Designing a nanobody against a Streptomyces cold shock domain protein

The target is a cold shock domain-containing protein from Streptomyces, and the sequence used here may be just one domain of it. The binding site combines a short helix near the C-terminus, the acidic tail that follows it, and neighbouring loops.

Target sequence: MPRGTVKWFGPDEGYGVIVRNGGEPDAIVYFSAIQMCCRARGLMTGDKVSFDVMADSEGVRAENVRRTEPGCWASRVDDPP

Starting nanobody: EVQLVESGGGLVRAGGSLRLSCAASLRNVSGYTIALGWFRQDPGKEREFVAAISGSGTRTSYPDSVKGRFTISKDNARNAVYLQMNNLKPEDTAVYYCAVHLRSRSTGDAEDYWGQGTQVTVSS

The two are predicted to dock like this:
Amino acid sequence: MPRGTVKWFGPDEGYGVIVRNGGEPDAIVYFSAIQMCCRARGLMTGDKVSFDVMADSEGVRAENVRRTEPGCWASRVDDPP
Amino acid sequence: EVQLVESGGGLVRAGGSLRLSCAASLRNVSGYTIALGWFRQDPGKEREFVAAISGSGTRTSYPDSVKGRFTISKDNARNAVYLQMNNLKPEDTAVYYCAVHLRSRSTGDAEDYWGQGTQVTVSS
Repeated sequence: MPRGTVKWFGPDEGYGVIVRNGGEPDAIVYFSAIQMCCRARGLMTGDKVSFDVMADSEGVRAENVRRTEPGCWASRVDDPP
Repeated sequence: EVQLVESGGGLVRAGGSLRLSCAASLRNVSGYTIALGWFRQDPGKEREFVAAISGSGTRTSYPDSVKGRFTISKDNARNAVYLQMNNLKPEDTAVYYCAVHLRSRSTGDAEDYWGQGTQVTVSS
């Protein structure tokens, strides 16, 4: 499973950049590609993530992005209405 | 800006108790807390889940390794979360981190914040 660290994510811009482990080229992450945790999604600089890699002539994009160290720990006590 | 400051760590003999505190400062943050928690970490390893409490304070969760010995609680008036650790064992030795999972009011984004950690050392 491809892994990396969030270099930055711009909530106003709706995308960010992941530095992939193993020296692979950086991947673009769009807000819509981030998995939800407790009905919210988002990334912060320094987050450890796993994802699927989509590569084409336009570049490298991350899909199904989720935090991993730790993952969605808040779900253990999520208290939805 | 979110700041989390842990305190209450130290050296204690096996079988002893410690109470960790985490003071949360949510300066200029528009959002609400979904969950608060405690993690611990040995060097070179992933952070290990220790305890979580819901933002409302009505739900808690613990792994089997600490269940019955550790209790998470919160004080909404002081914006603080605590970890009462009883019957401590040498394997509980670690750096303990406070964590908060927020939902941003302005963007709806999920945000995780972490403290700098406090050392807990349990001697045999």

All structures and binding effects here are model predictions, and experiments might show something different. Residues are numbered sequentially along each chain, without an antibody numbering scheme.

At the start, binder Ala35, Phe39, Ala52, Ala99 and His101 surround Trp73 of the target helix. CDR2 lies along target Arg76, Val77 and Asp79, while CDR3 reaches target Ala40, Arg41, Met44 and Arg67. Each variant is made from the best design so far, called the incumbent, and compared with it.

1. What happens with A52F in CDR2 and Y113V in CDR3? Prediction: affinity falls sharply, and the starting design remains the incumbent. Binder Ala52 sits against target Trp73 and Val77, and binder Tyr113 against target Met44. The variant cannot be placed reliably, so its contacts are unknown. A phenyl ring may be too large where a methyl group meets the helix, but the two replacements cannot be judged separately.

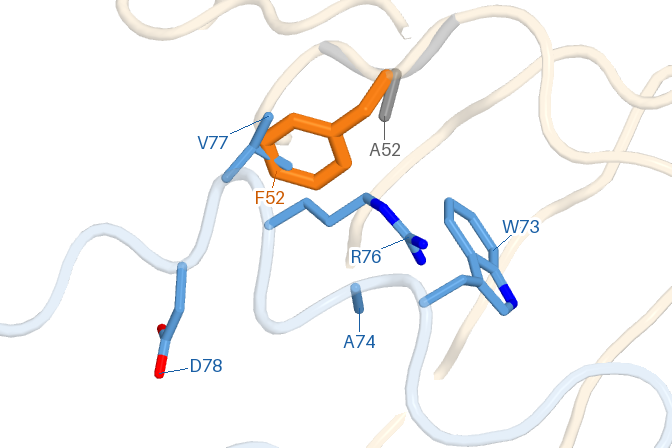
A52F laid onto the earlier pose, with the old side chain gray, the new one orange, and target residues including Trp73 and Val77 blue. Here and below, any dashes link polar atoms that lie close in one sampled model; some don't hold up in repeat predictions, and the text doesn't count them.

2. How does A35Y in CDR1 fare alongside Y113I? Prediction: the pair underperforms badly in silico and is dropped. Binder Ala35 nestles against target Trp73 and Ala74, where tyrosine would plausibly crowd the helix. No dependable binding geometry emerges, and the isoleucine at binder position 113 may also contribute.

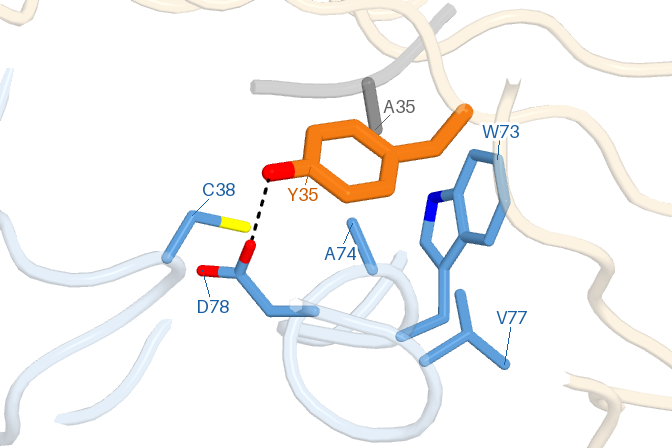
A35Y with target Cys38, Trp73, Ala74 and Val77.

3. What follows from T58R in CDR2 with A110G in CDR3? Prediction: affinity rises, and both replacements enter the incumbent. Binder Thr58 hydrogen-bonds to target Asp79, whereas Arg58 only grazes it, though its charge suits the acidic tail. Binder Gly110 gives up alanine's packing against target Ala40 and Arg41, keeps the backbone hydrogen bond to Arg41, and adds one from its backbone to target Arg67. Binder Gly108 also gains a backbone bond to Arg41. Glycine may let the loop settle more closely, but neither replacement can take sole credit.

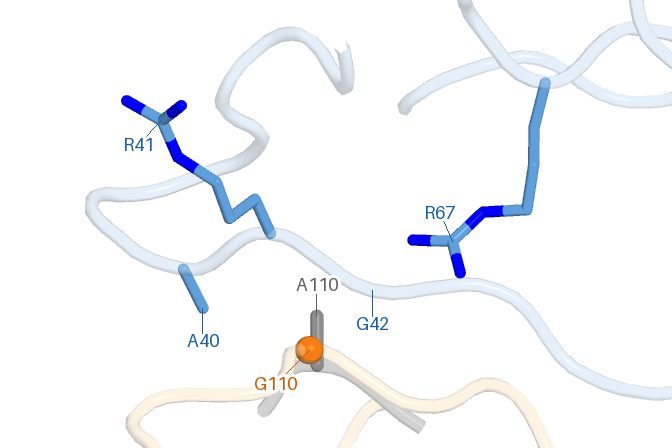
A110G with target Ala40, Arg41, Gly42 and Arg67.

4. What do R59K in CDR2 and D112E in CDR3 do together? Prediction: the calculation favors the pair, and both are carried forward. Like the arginine before it, binder Lys59 lies against target Val77 and Asp79 and hydrogen-bonds to the Asp78 backbone. Binder Glu112 keeps aspartate's hydrogen bond to target Trp73 and adds packing against that residue. The salt bridge to target Arg67 is absent from this model, as is the backbone bond from binder Gly108. Glutamate's extra methylene may improve the fit at Trp73, although its effect is not isolated.

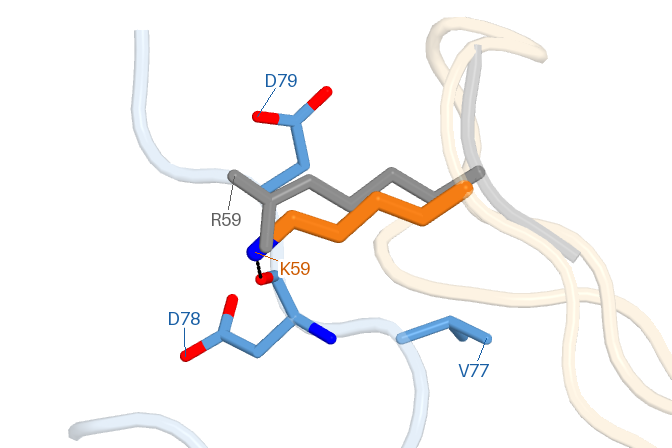
R59K with target Val77, Asp78 and Asp79.

5. What is the effect of G110R alone? Prediction: binding is greatly diminished, so glycine stays. Binder Gly110 makes a main-chain hydrogen bond with target Arg41, and with arginine here the model finds no convincing complex. Such a close approach of two backbones probably leaves little room for a long side chain, and nearby target arginines may repel the added charge.

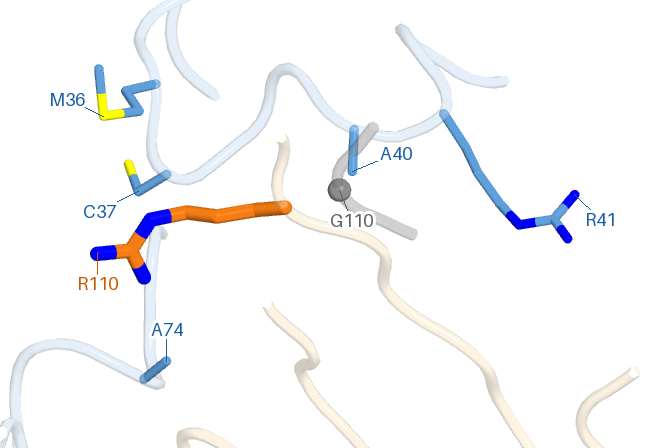
G110R with target Cys37, Ala40, Arg41 and Ala74.

6. How does R58Y combined with Y113L compare? Prediction: this variant is strongly disfavored by the calculation, and the incumbent stands. Binder Tyr58 only brushes target Asp79, as arginine does, but lacks the complementary charge. Binder Leu113 makes no lasting contact where tyrosine rests on target Met44. New packing between binder Arg103 and target Arg39 does not compensate. Either replacement, or both, could be responsible.

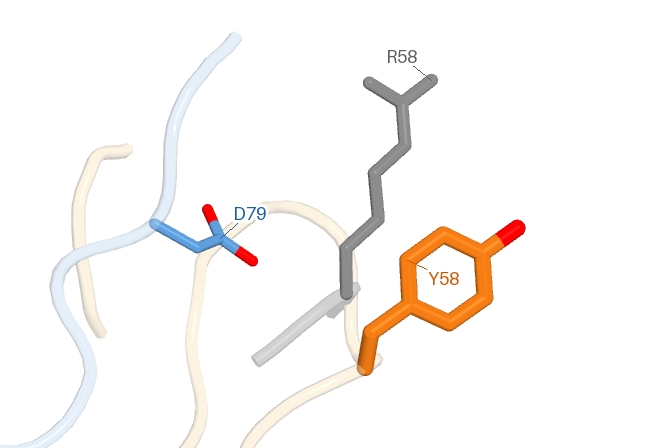
R58Y with target Asp79.

7. What does R103K in CDR3 change? Prediction: affinity is essentially unchanged, and the incumbent keeps arginine. Binder Lys103 preserves the contact with target Ala40 and adds a hydrogen bond to the backbone of target Arg39. Either long, positive side chain seems to serve, and an extra hydrogen bond in a model need not bring a net gain.

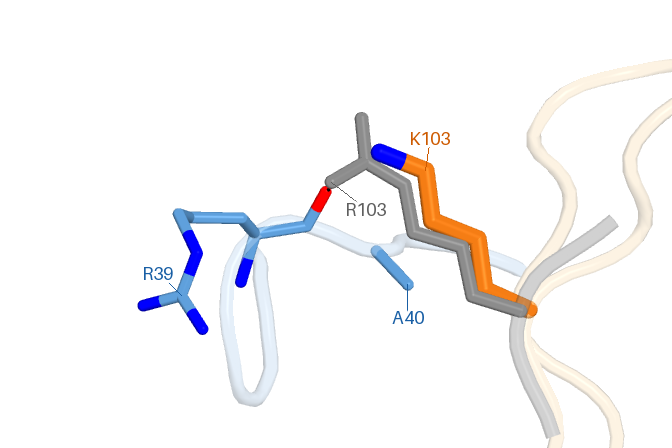
R103K with target Arg39 and Ala40.

8. What comes of the charge reversal E112K? Prediction: affinity falls steeply, and glutamate is retained. Binder Lys112 loses the hydrogen bond and packing with target Trp73 and lies against target Arg67, placing two positive charges together. Binder Arg103 also leaves target Ala40, and binder Gly110 loses its bond to target Arg41. Repulsion at one position appears to unsettle much of CDR3.

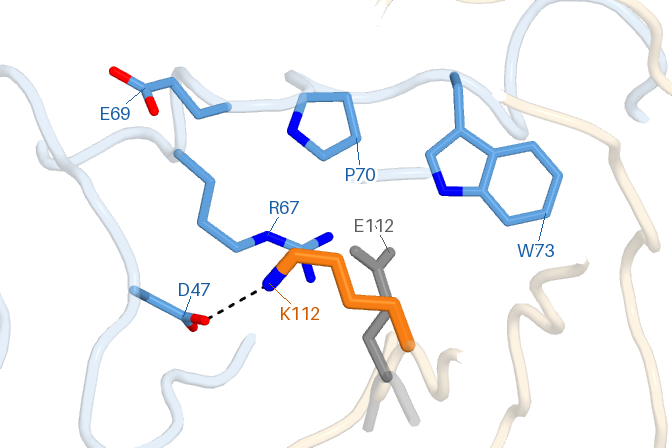
E112K with target Asp47, Arg67, Glu69 and Trp73.

9. How does the design respond to I34K in CDR1? Prediction: it underperforms in silico by a wide margin, so isoleucine remains. Binder Ile34 rests on target Cys38, whereas Lys34 meets target Ala74 and Asp78, and the nanobody shifts on the target. CDR3 contacts with target Ala40, Arg41 and Met44 are lost. A nonpolar side chain here may help hold the orientation, while lysine may be drawn toward the acidic tail.

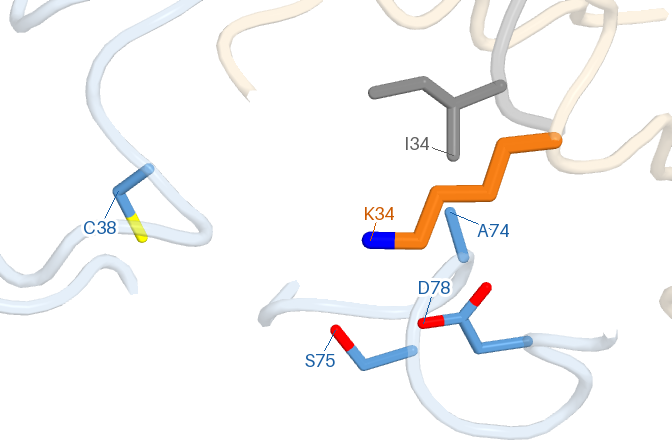
I34K with target Cys38, Ala74, Ser75 and Asp78.

10. What about G37R in CDR1 with D109S in CDR3? Prediction: the calculation heavily disfavors the pair, and neither is kept. Binder Gly37 lies just within reach of target Trp73, and binder Asp109 skims target Pro11, Phe31, Ala40 and Arg41. The variant yields no trustworthy pose. Arginine plausibly intrudes on the space for Trp73, though a cost from serine cannot be excluded.

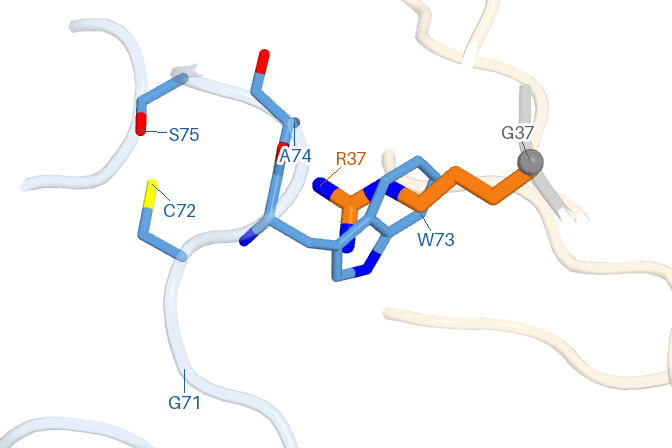
G37R laid onto the earlier pose, with target Cys72, Trp73 and Ala74.

11. Where does D109Q lead on its own? Prediction: it outperforms the incumbent in silico and takes its place. Where aspartate makes only glancing contacts, binder Gln109 settles against target Pro11 and Gly42. This gain belongs to a single replacement. A longer, neutral side chain probably reaches this uncharged patch more easily and costs less to withdraw from water.

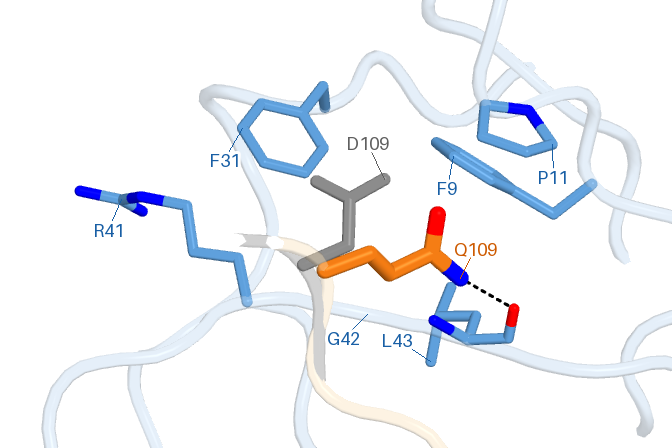
D109Q with target Phe9, Pro11, Phe31 and Gly42.

12. What does Y113H do by itself? Prediction: binding stays about level, and tyrosine is kept. Binder His113 has only marginal contact with target Met44, while binder Glu112 gains packing against target Arg67. Close contact between position 113 and Met44 therefore seems dispensable, at least with histidine. This cautions against blaming the earlier paired losses on that contact alone.

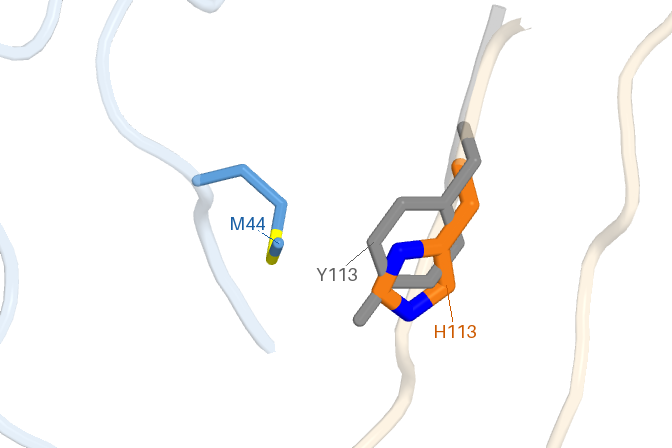
Y113H with target Met44.

13. What results when I53V in CDR2 accompanies R103K? Prediction: the pair boosts binding and joins the incumbent. Binder residue 53 scarcely reaches target Val77 in either form, and binder Lys103 lies on target Ala40 as arginine does. The contacts do not explain the gain. Since R103K alone is neutral in an earlier incumbent, valine or the combination may be responsible.

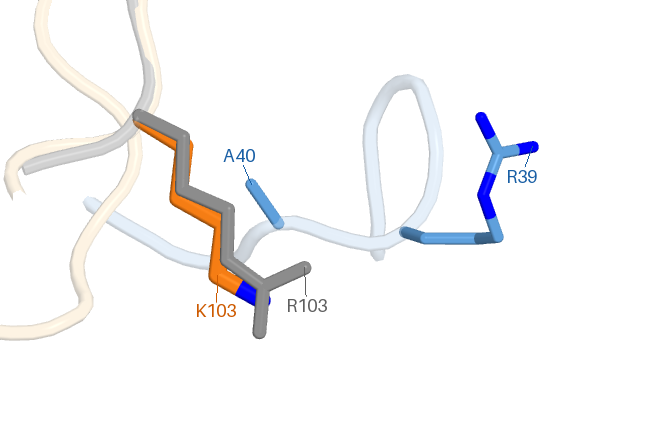
R103K beside target Arg39 and Ala40.

14. How do Y32F in CDR1 and A52V perform? Prediction: affinity falls, and both are set aside. Binder Tyr32 lightly touches target Asp79, Pro80 and Pro81, while Phe32 has no consistent partner. Binder Val52 adds target Arg76 to its Trp73 and Val77 contacts, but binder Ser61 loses its own contact with Arg76. Extra bulk at position 52 may disturb the fit along the helix, although the missing tyrosine hydroxyl could matter too.

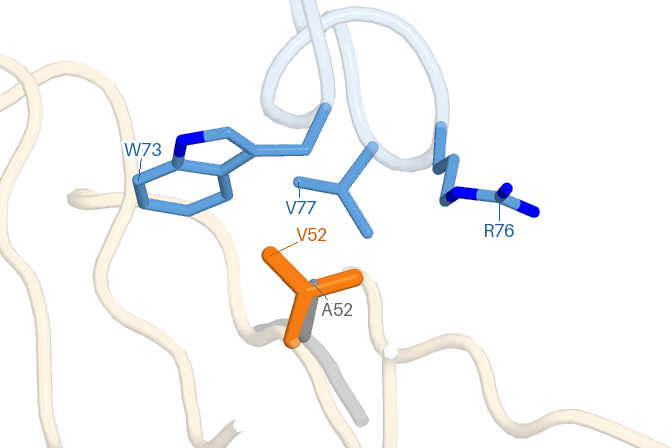
A52V with target Trp73, Arg76 and Val77.

15. What is the outcome of S54T in CDR2? Prediction: binding is sharply diminished, so serine stays. Binder Thr54 keeps serine's contact with target Val77 and also reaches target Asp79, but binder Lys59 comes away from Val77. The added methyl group may crowd a closely fitted surface, though these modest contact changes hardly account for so large a loss.

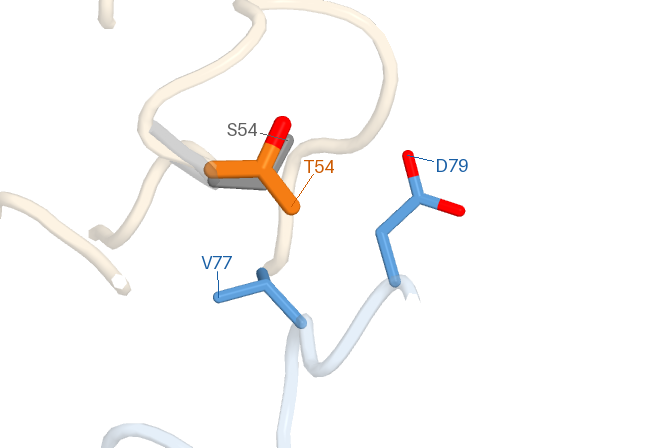
S54T with target Val77 and Asp79.

16. What do S54A and S61Y, both in CDR2, bring? Prediction: the variant severely underperforms in silico, leaving the incumbent in place. Binder Ser54 and Ser61 touch target Val77 and Arg76 respectively, and the variant has no reliably modelled arrangement. Tyrosine may be too bulky beside the helix, or position 54 may miss its hydroxyl. The pair does not distinguish these explanations.

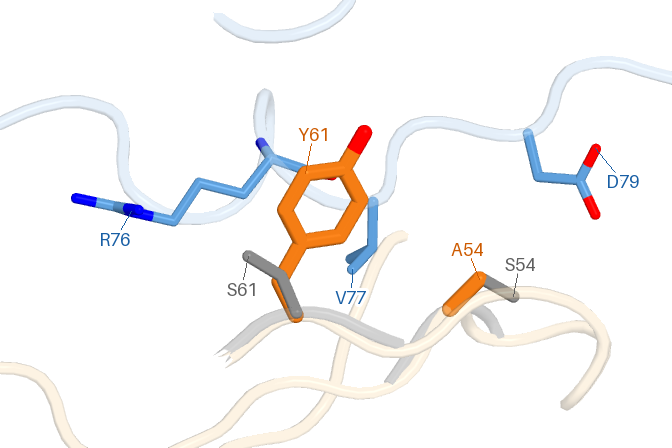
S61Y and S54A laid onto the earlier pose, with target Arg76, Val77 and Asp79.

The best design overall is variant 13, which carries I53V, T58R, R59K, R103K, D109Q, A110G and D112E. It far outperforms the starting nanobody in silico, and its interface is modelled with confidence. In this final model, binder Arg58 forms a salt bridge with target Asp79, and binder Glu112 forms one with target Arg67.

Final nanobody: EVQLVESGGGLVRAGGSLRLSCAASLRNVSGYTIALGWFRQDPGKEREFVAAVSGSGRKTSYPDSVKGRFTISKDNARNAVYLQMNNLKPEDTAVYYCAVHLKSRSTGQGEEYWGQGTQVTVSS

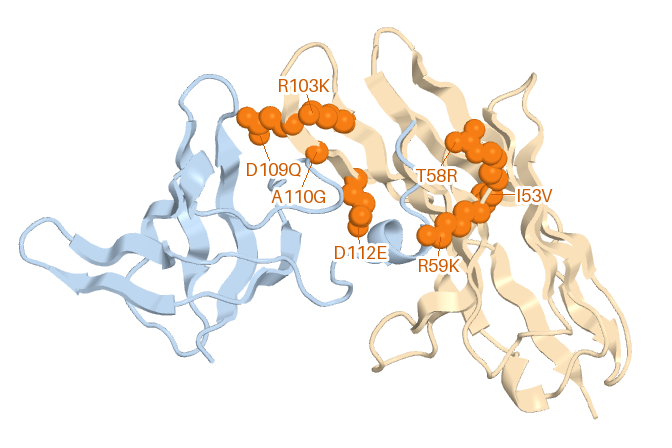
The final complex, with the target pale blue, the binder pale orange, and side chains that differ from the start as orange spheres.

What does this target want from a binder? The predictions favor a close fit around the target helix at Trp73 and Val77. The binder supplies it with small residues at Ala35, Gly37, Ala52, Ser54, Ser61 and Ala99, bordered by the rings of Phe39, Phe49 and His101. Every variant that enlarges one of those small residues is disfavored, although only S54T is tested alone. Nearby, nonpolar isoleucine is preferred to lysine at binder position 34, facing target Cys38.

In CDR3, the predictions favor an acidic residue at 112 between target Trp73 and Arg67, glycine at 110 against the target Arg41 backbone, and neutral glutamine at 109 on target Pro11. Binder position 103 accepts arginine or lysine, and 113 accepts tyrosine or histidine. Positive side chains at binder positions 58 and 59 suit the acidic tail, though that evidence comes from paired replacements. The calculations argue against added bulk facing the helix, and against long, positive side chains at binder positions 34, 110 and 112.